# Side-chain recognition between a minibinder and an SRPBCC domain-containing protein

The target was an SRPBCC domain-containing protein from Bacteroidota, or possibly one domain of it.

Target sequence: MKPPVINEVEIGCSPAMILSAFYDPEHLKGWWGVEKSLIELRTGGVFTLAWDYSEAGVKYVSSGLISNFKPAARLCIETMIYVNPERSILGPMTMDISVAKTEIGGHLKVIQDGYQSGGDWDWYHEAVVDAWPKALQFLKNYLESVAK

Starting binder sequence: GFEKIEKEAKELKKEFKDNPQFQNIASVLFKLLDVLFERPGDSDGEDEEFYEELAEFLEIILKRLEKQFEKRKKR

Computed backbone of the complex, before any changes:
Amino acid sequence: MKPPVINEVEIGCSPAMILSAFYDPEHLKGWWGVEKSLIELRTGGVFTLAWDYSEAGVKYVSSGLISNFKPAARLCIETMIYVNPERSILGPMTMDISVAKTEIGGHLKVIQDGYQSGGDWDWYHEAVVDAWPKALQFLKNYLESVAK
Amino acid sequence: GFEKIEKEAKELKKEFKDNPQFQNIASVLFKLLDVLFERPGDSDGEDEEFYEELAEFLEIILKRLEKQFEKRKKR
């Protein structure tokens, strides 16, 4: 088992705006490059994201079910799988997104967990450890720009 | 439409019934399929596109799952 990937950042906009970056299609495209999303924002709803969506199809898909949603505070997805064209399908995994109000805006915490060991799991864990801090810094810049 | 995806998924579940890794991933696929079959009964167009697109993603997942475990079966 690999450890959970935990990342945090403080963002100078409302907690509602911060959390919406993970379910609003315009924001998902803007900061995360998600070109197609299918989200039913409720417990038991589907949470499906797609990258590199083109005439040739879609290359990357992440899909799971929402296990908890608290407006402006929390979005949890469980039974997530990740589909990569050159790798084994990975899963099940969880993603836990929480926002706490701060004096300047909100404190975002993202926990991705459920990593197994070996093969494509080792690759994926290393890739997301490297990517998440960069992604959250980009998200911060994006949201602080949009909020102005 | 959606019955074809369900039939294919059931066939793969039966074929790999003794493979725990397959069953763990396939259980996610079946939960996503339940969303399709529990969709609102009076979908007059607004929701139809959503479920058609979901079905497209489920087909992609199913094809990738089949390819992944067919390779392991050969070994």

Every structure and every effect on binding described here was computed, not measured.

## Step 1

In summary, the binder substitutions Val28Gln + Arg64Met were predicted to be a large setback. In helix 2, Gln28 kept valine's contacts with target Thr79 and Ile81 and added Pro92. In helix 3, Met64 still lay against target Val83 and Pro85, but lost arginine's contact with Ile89 and its hydrogen bond to the Asn84 backbone. Methionine's side chain cannot donate that bond, which may have contributed. The starting design remained the current lead.

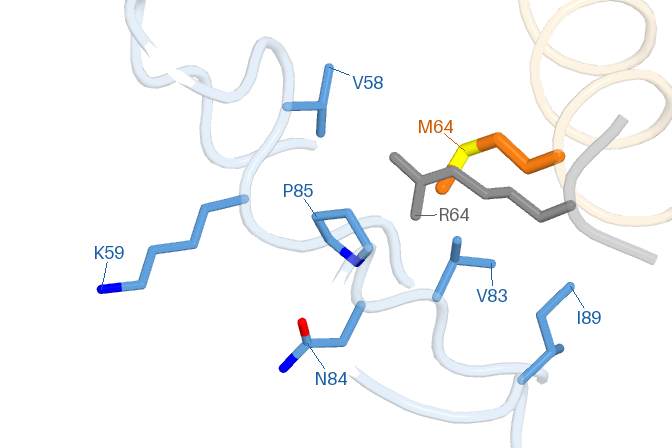
Arg64Met is shown with the old side chain gray, the new one orange, and target residues, including Val83, Asn84 and Pro85, blue. Here and below, any dashes link polar atoms that lie close in one sampled model; the text counts only contacts that most of the models share.

## Step 2

Relative to the current lead, Lys31Arg + Arg64Leu + Leu65Met + Gln68Arg made a far poorer predicted binder. Binder Lys31 had rested on target Leu65 and Thr79, while the other three residues had all engaged the target loop around Ile89. The variant could not be placed reliably, so no single lost contact could be blamed.

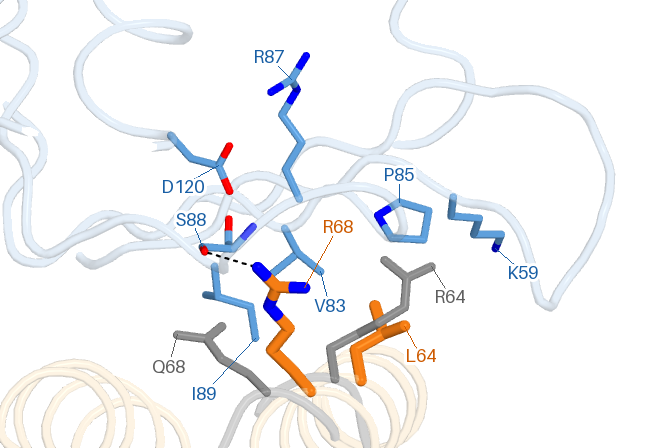
Arg64Leu and Gln68Arg are shown with target Pro85, Ser88 and Ile89.

## Step 3

For Gln21Arg + Glu53Lys, binding was expected to be about on par with the current lead's. Binder position 21, previously without a steady partner, now reached target Pro92, Gln116 and the Gly91 backbone. Charge reversal at binder position 53 exchanged a salt bridge with target Lys36 for contacts with Tyr53, Gly57 and the Glu55 backbone. The binder shifted, gains and losses apparently cancelled, and neither substitution was kept.

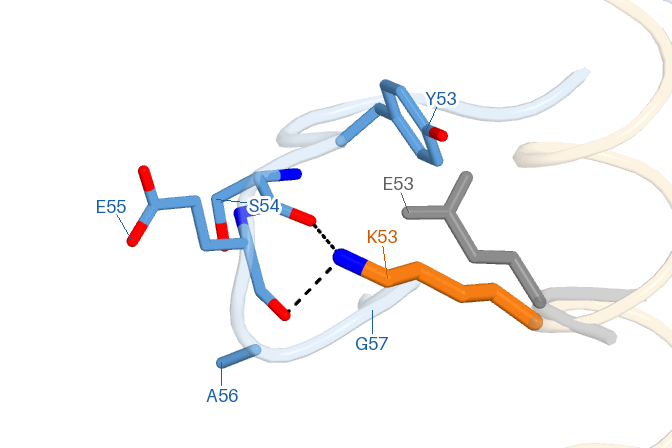
Glu53Lys is shown near target Tyr53, Glu55 and Gly57, with the old binder laid onto the new pose.

## Step 4

Val28Gln + Val35Ala seemed to hurt predicted binding. Gln28 touched target Pro92 in place of Thr79 and Ile81. Ala35 settled against target Leu65, which valine had only grazed. Elsewhere, binder Arg64 lost its hold on target Asn84 and Pro85. The polar glutamine thus gave up packing without gaining a hydrogen bond, one possible source of the decline.

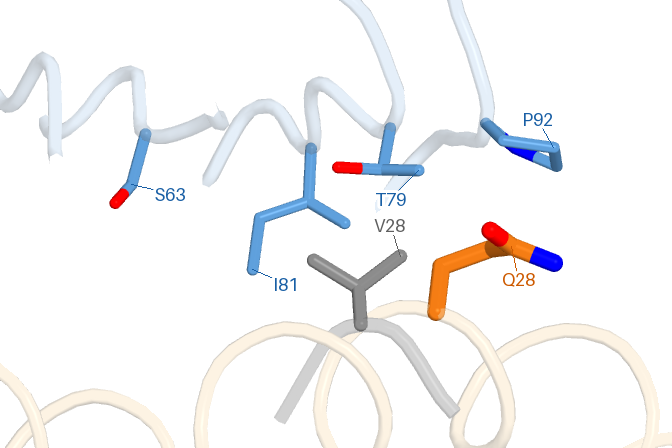
Val28Gln is shown among target Ser63, Thr79, Ile81 and Pro92.

## Step 5

With Leu32Glu + Phe57Pro, computed binding went down sharply. Glu32 traded leucine's contact with target Leu65 for packing against Val46 and hydrogen bonds to Thr48 and Ser63. Binder Phe57 had covered target Lys36, Leu38, Thr48, Ala50, Val58 and Val61, of which proline retained only Thr48 and Val61. Losing that broad ring and putting proline into helix 3 probably outweighed the new bonds.

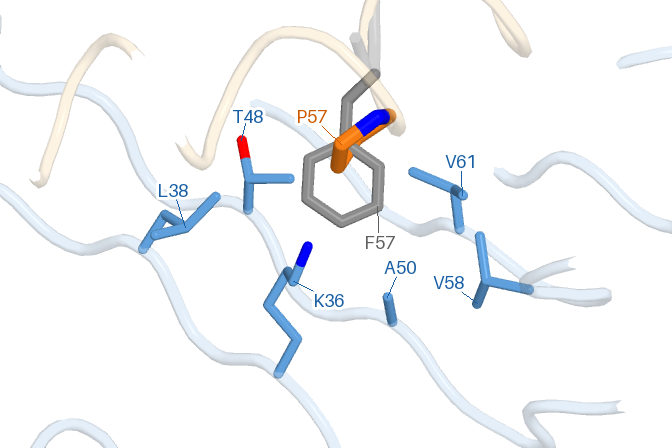
Phe57Pro is shown with target Leu38, Thr48, Val58 and Val61.

## Step 6

The prediction for Phe50Tyr + Gln68Leu amounted to a major setback. Binder Phe50 had nestled against target Leu38, Ile39, Glu40 and Val46, and binder Gln68 had hydrogen-bonded to the target's Ile89 backbone. Tyrosine adds a hydroxyl that must be accommodated, and leucine lacks glutamine's bonding amide. Either could have mattered, but no dependable model of the complex emerged.

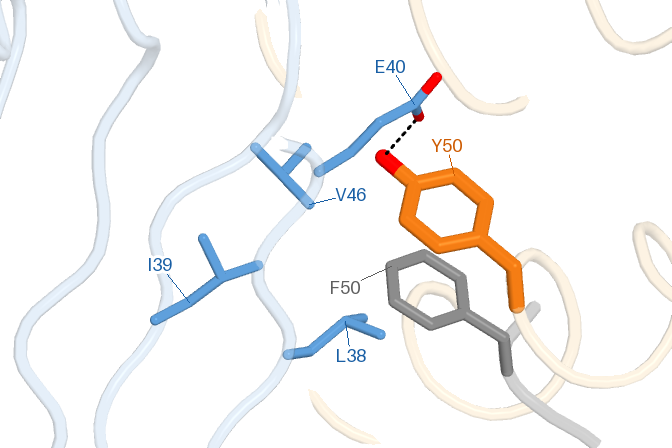
Phe50Tyr is shown beside target Leu38, Ile39, Glu40 and Val46.

## Step 7

Compared with the current lead, Val35Leu + Glu53Val + Phe57Leu + Leu65Arg was modelled as a much poorer binder. The substitutions removed the charge paired with target Lys36, shrank the broad side chain at binder position 57, and put a charge where leucine had met target Ile89. The binding geometry was too uncertain to separate these effects.

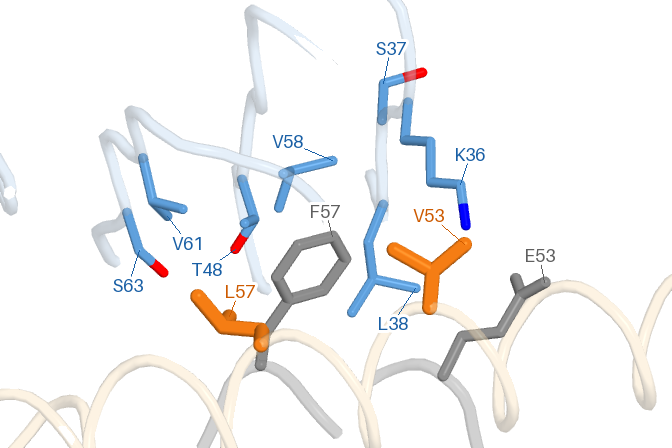
Phe57Leu and Glu53Val are shown with target Lys36, Leu38 and Val61.

## Step 8

For Gly1Met + Leu54Met + Ala55Val + Arg64Met, binding was expected to be weaker than the current lead's. Binder positions 1 and 55 had no lasting contacts before or after, while Met54 leaned more firmly on target Leu38. As in step 1, Met64 lost target Ile89 and the Asn84 backbone bond, suggesting that arginine's polar tip mattered.

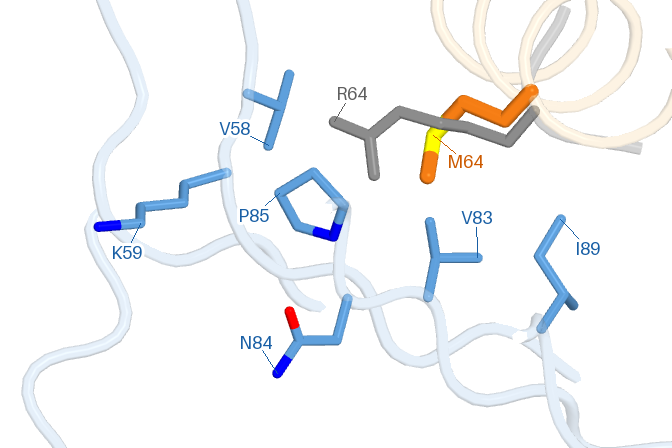
Arg64Met is shown near target Asn84, Pro85 and Ile89.

## Step 9

Predicted binding fell with Phe50Lys + Arg64His. Lys50 formed a salt bridge with target Glu40 and still touched Leu38, but relinquished Ile39 and Val46. His64 preserved arginine's packing against target Val83, Pro85 and Ile89 without the Asn84 hydrogen bond. The new charge pair apparently could not repay these losses.

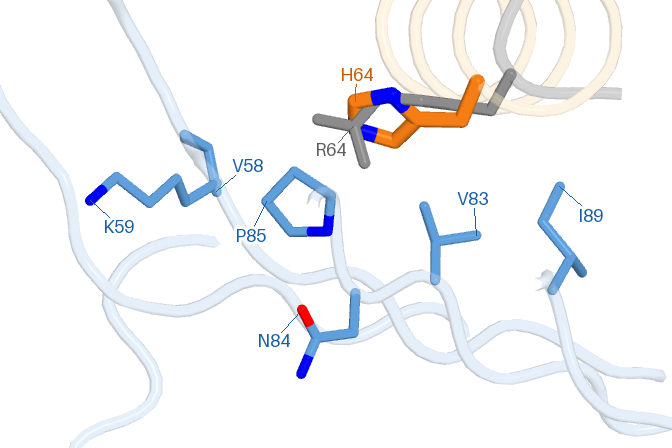
Arg64His is shown with target Val83, Asn84, Pro85 and Ile89.

## Step 10

Val28Phe + Lys31Arg + Glu53Phe + Arg64Pro appeared to hurt badly in the calculations. No trustworthy bound arrangement was found. Possible causes included added bulk facing target Thr79 and Ile81, removal of the salt bridge to target Lys36, and a helix-distorting proline where arginine had held the target backbone.

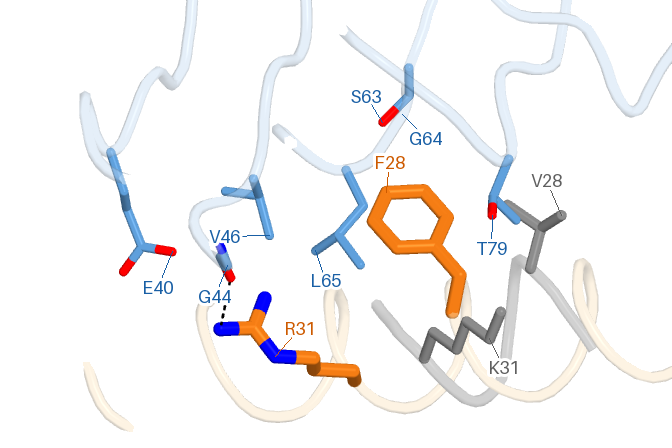
Val28Phe and Lys31Arg are shown near target Ser63, Leu65 and Thr79.

## Step 11

Taken together, Val28Gln + Lys31Arg + Glu53Lys + Ile61Ala was a predicted improvement and became the current lead. The binder shifted, and Gln28 hydrogen-bonded to target Ser63, Thr79 and the Gly64 backbone while retaining Ile81. Arg31 lay across target Val46 and Leu65, whereas Ala61 gave up isoleucine's contact with target Ile81. Lys53 left target Lys36 for Tyr53, Gly57 and the Glu55 backbone, as in the shifted complex of step 3.

Gln28 had formed no hydrogen bonds in steps 1 and 4. Its amide may have paid off only once the binder moved, perhaps encouraged by Lys53, although no substitution was tested alone.

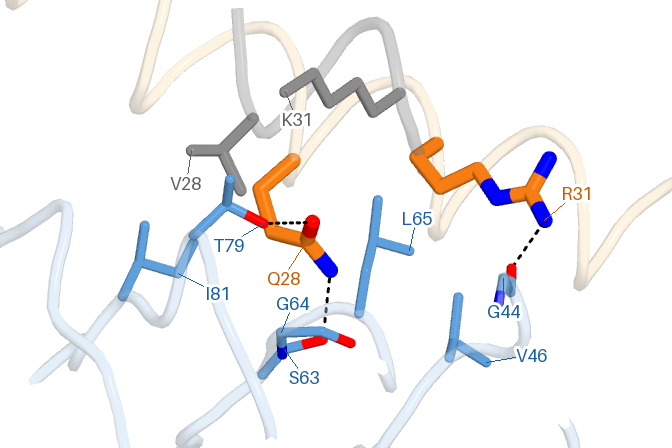
Val28Gln and Lys31Arg are shown with target Val46, Ser63, Gly64, Leu65 and Thr79.

## Step 12

Against the current lead, Leu36Pro + Lys53Arg gave a far poorer predicted binder. Arg53 reproduced lysine's contacts, whereas Pro36 lost leucine's packing against target Leu38. Proline also lacks the backbone NH that stabilizes a helix, making this helix 2 substitution the likelier cause.

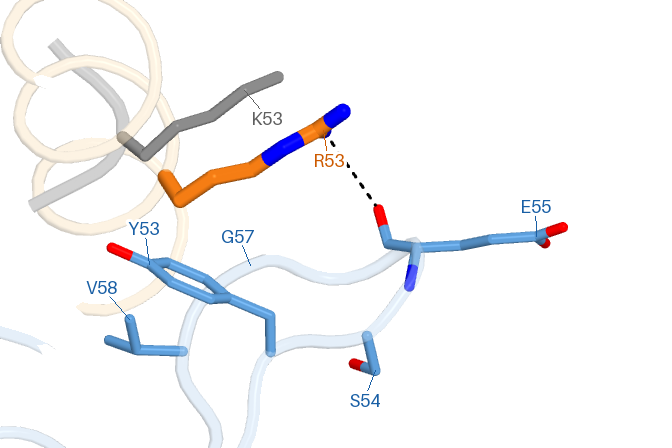
Lys53Arg is shown beside target Tyr53, Glu55 and Gly57.

## Step 13

The Glu46Ile + Gln68Asn variant was expected to bind more weakly than the current lead. Binder Glu46, in a loop, had only brushed the target, and isoleucine found no regular partner. Asn68 lost glutamine's packing against target Ser88 and Ile89 and its bond to the Ile89 backbone. One methylene shorter, asparagine probably could not span the gap.

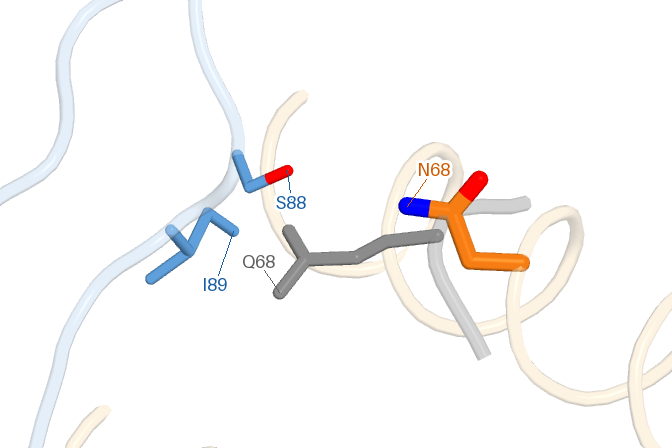
Gln68Asn is shown with target Ser88 and Ile89.

## Step 14

Ile25Pro + Leu29Met + Leu32Tyr + Leu65Met seemed to damage modelled binding severely. Binder Ile25 and Leu29 had shared target Ile81, while binder Leu32 and Leu65 had met target Thr48 and Ile89, respectively. A proline and a bulky ring may have disrupted the contact face of helix 2, but the variant's placement remained unresolved.

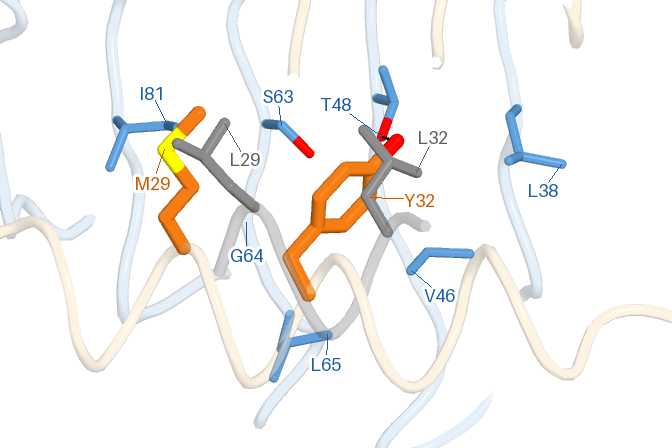
Leu32Tyr and Leu29Met are shown near target Thr48, Ser63 and Ile81.

## Step 15

With Lys13Met + Leu32Thr, computed binding went up, and the variant became the current lead. Thr32 kept leucine's contact with target Thr48 and added a hydrogen bond to Ser63, a small hydroxyl-bearing residue meeting two others. Binder Asp47 also gained a salt bridge with target Lys36. Position 13, in the binder's helix 1, had no steady contact in either form, so threonine was the more plausible contributor, though an indirect effect of methionine remained possible.

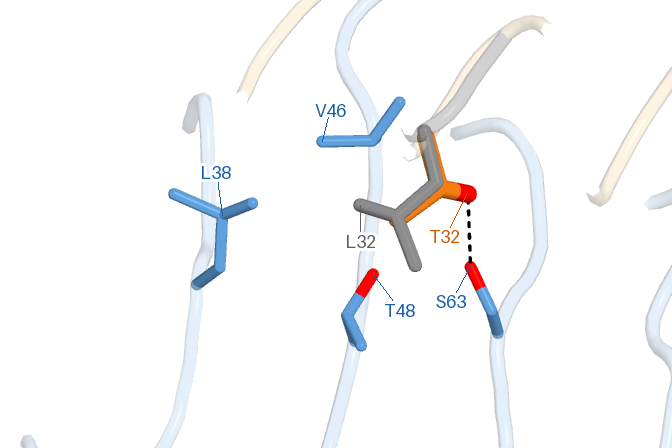
Leu32Thr is shown among target Leu38, Val46, Thr48 and Ser63.

## Step 16

The computed verdict on Phe2Tyr + Gln68Asn was a large setback. Neither residue at binder position 2 engaged the target, and Asn68 again lost target Ser88 and Ile89. Binder Arg31 also came close to the like charge of target Arg42. The repetition pointed to glutamine's reach, although the contacts did not clearly explain why the loss exceeded that of step 13.

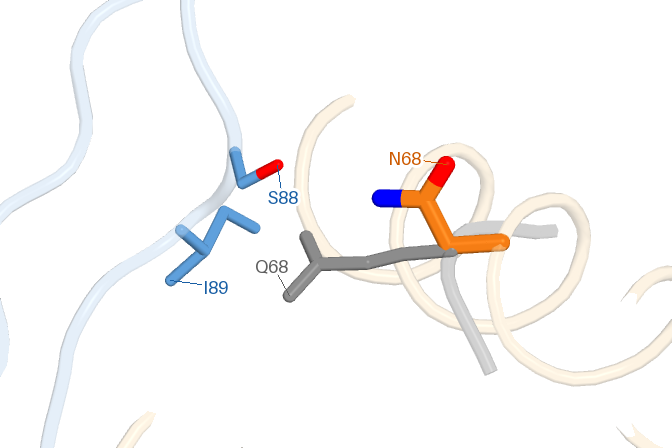
Gln68Asn is shown alongside target Ser88 and Ile89.

## Step 17

Relative to the current lead, Ile25Ala + Arg31Tyr + Tyr51Phe + Gln68Val was predicted to be a much poorer binder. With no credible complex to inspect, the causes were conjectural. Alanine offered less surface to target Ile81 and Gly91, tyrosine replaced a flexible chain over target Val46 and Leu65, and valine's side chain could not bond to the target's Ile89 backbone.

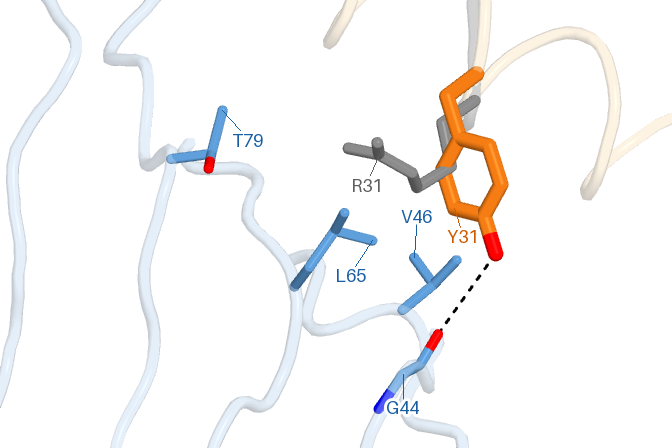
Arg31Tyr is shown with target Val46, Leu65 and Thr79.

## Step 18

For Arg39Asp + Tyr51Phe + Leu58Glu + Arg64Gln, expected binding was far weaker than the current lead's. Gln64 preserved the bonds to the target's Asn84 and Arg87 backbone but lost Ile89. Binder position 39 stayed unengaged, Phe51 gained packing against target Leu38, and Glu58 lost leucine's light touch on target Val61. The modest contact changes did not fully explain the drop; the new charge at position 58 may have disturbed the binder's own packing.

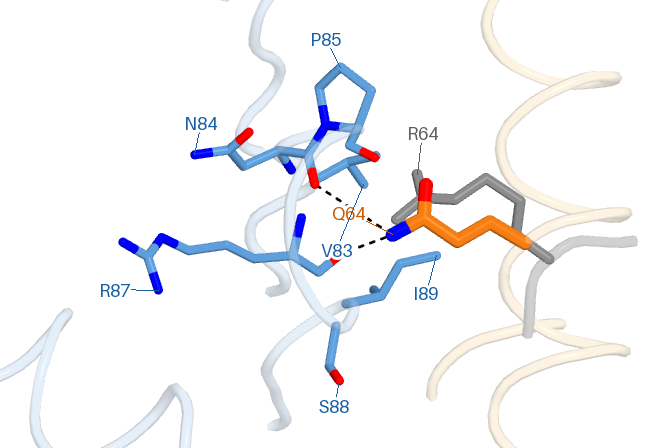
Arg64Gln is shown near target Asn84, Pro85, Arg87 and Ile89.

## Step 19

Gln21Asn + Ile25Thr + Thr32Phe + Phe50Tyr appeared to hurt predicted binding greatly. The variant had no well-defined position on the target. Phe32 replaced the hydroxyl bonded to target Ser63 with a large ring, Asn21 shortened the reach toward target Gly91, and Thr25 offered less nonpolar surface to target Ile81. Tyr50 altered a ring that had sat against target Lys36, Ala50, Tyr53 and Val58. Any of these could have contributed.

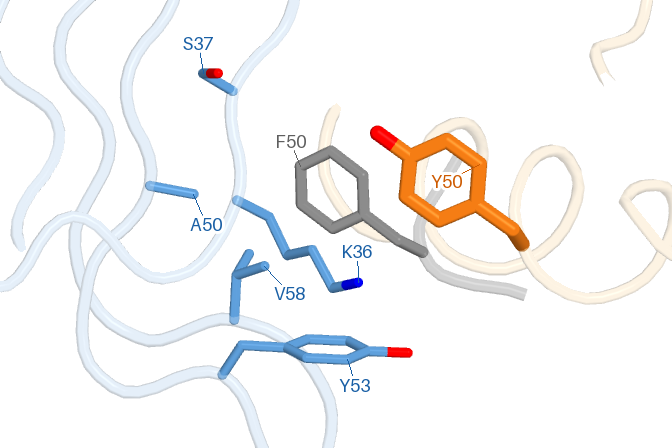
Phe50Tyr is shown near target Lys36, Ala50, Tyr53 and Val58, with the variant laid onto the earlier design's pose.

## The resulting design

The design from step 15 was the best overall, with far better predicted binding than the start. It carried Lys13Met + Val28Gln + Lys31Arg + Leu32Thr + Glu53Lys + Ile61Ala.

Final binder sequence: GFEKIEKEAKELMKEFKDNPQFQNIASQLFRTLDVLFERPGDSDGEDEEFYEKLAEFLEIALKRLEKQFEKRKKR

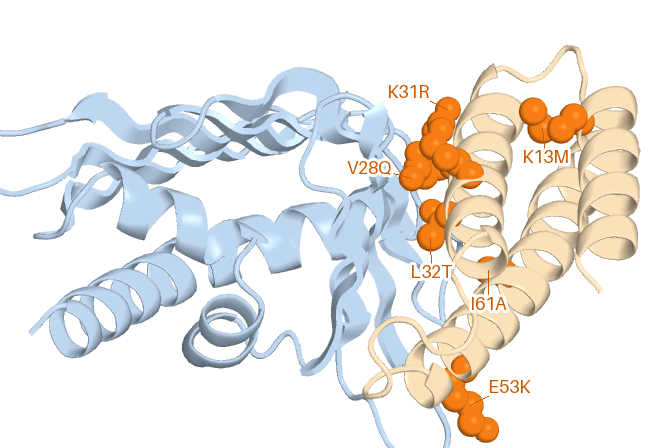
The whole final complex is shown with the target pale blue, the binder pale orange, and side chains that differ from the start as orange spheres.

## What this target wants from a binder

Because substitutions always came in groups, preferences at single positions were inferences. On helix 2, the predictions favored a polar center, with glutamine at 28 bonding to target Ser63, Gly64 and Thr79, and threonine at 32 bonding to target Ser63. Around it, aliphatic Ile25 and Leu29 covered target Ile81, while binder Val35 and Leu36 covered target Leu38. The long chain of binder Arg31 lay over target Val46 and Leu65.

On helix 3, they favored phenylalanines at 50 and 57 for broad packing around target Val58, with lysine at 53 accompanying the shifted fit. Binder Arg64 and Gln68 supplied long polar side chains that reached the target backbone at Asn84, Arg87 and Ile89, and both joined binder Leu65 in packing against target Ile89.

The predictions disfavored variants with proline in the contacting helices, aromatic rings at binder positions 28, 31 or 32, or shorter side chains at 25, 64 or 68.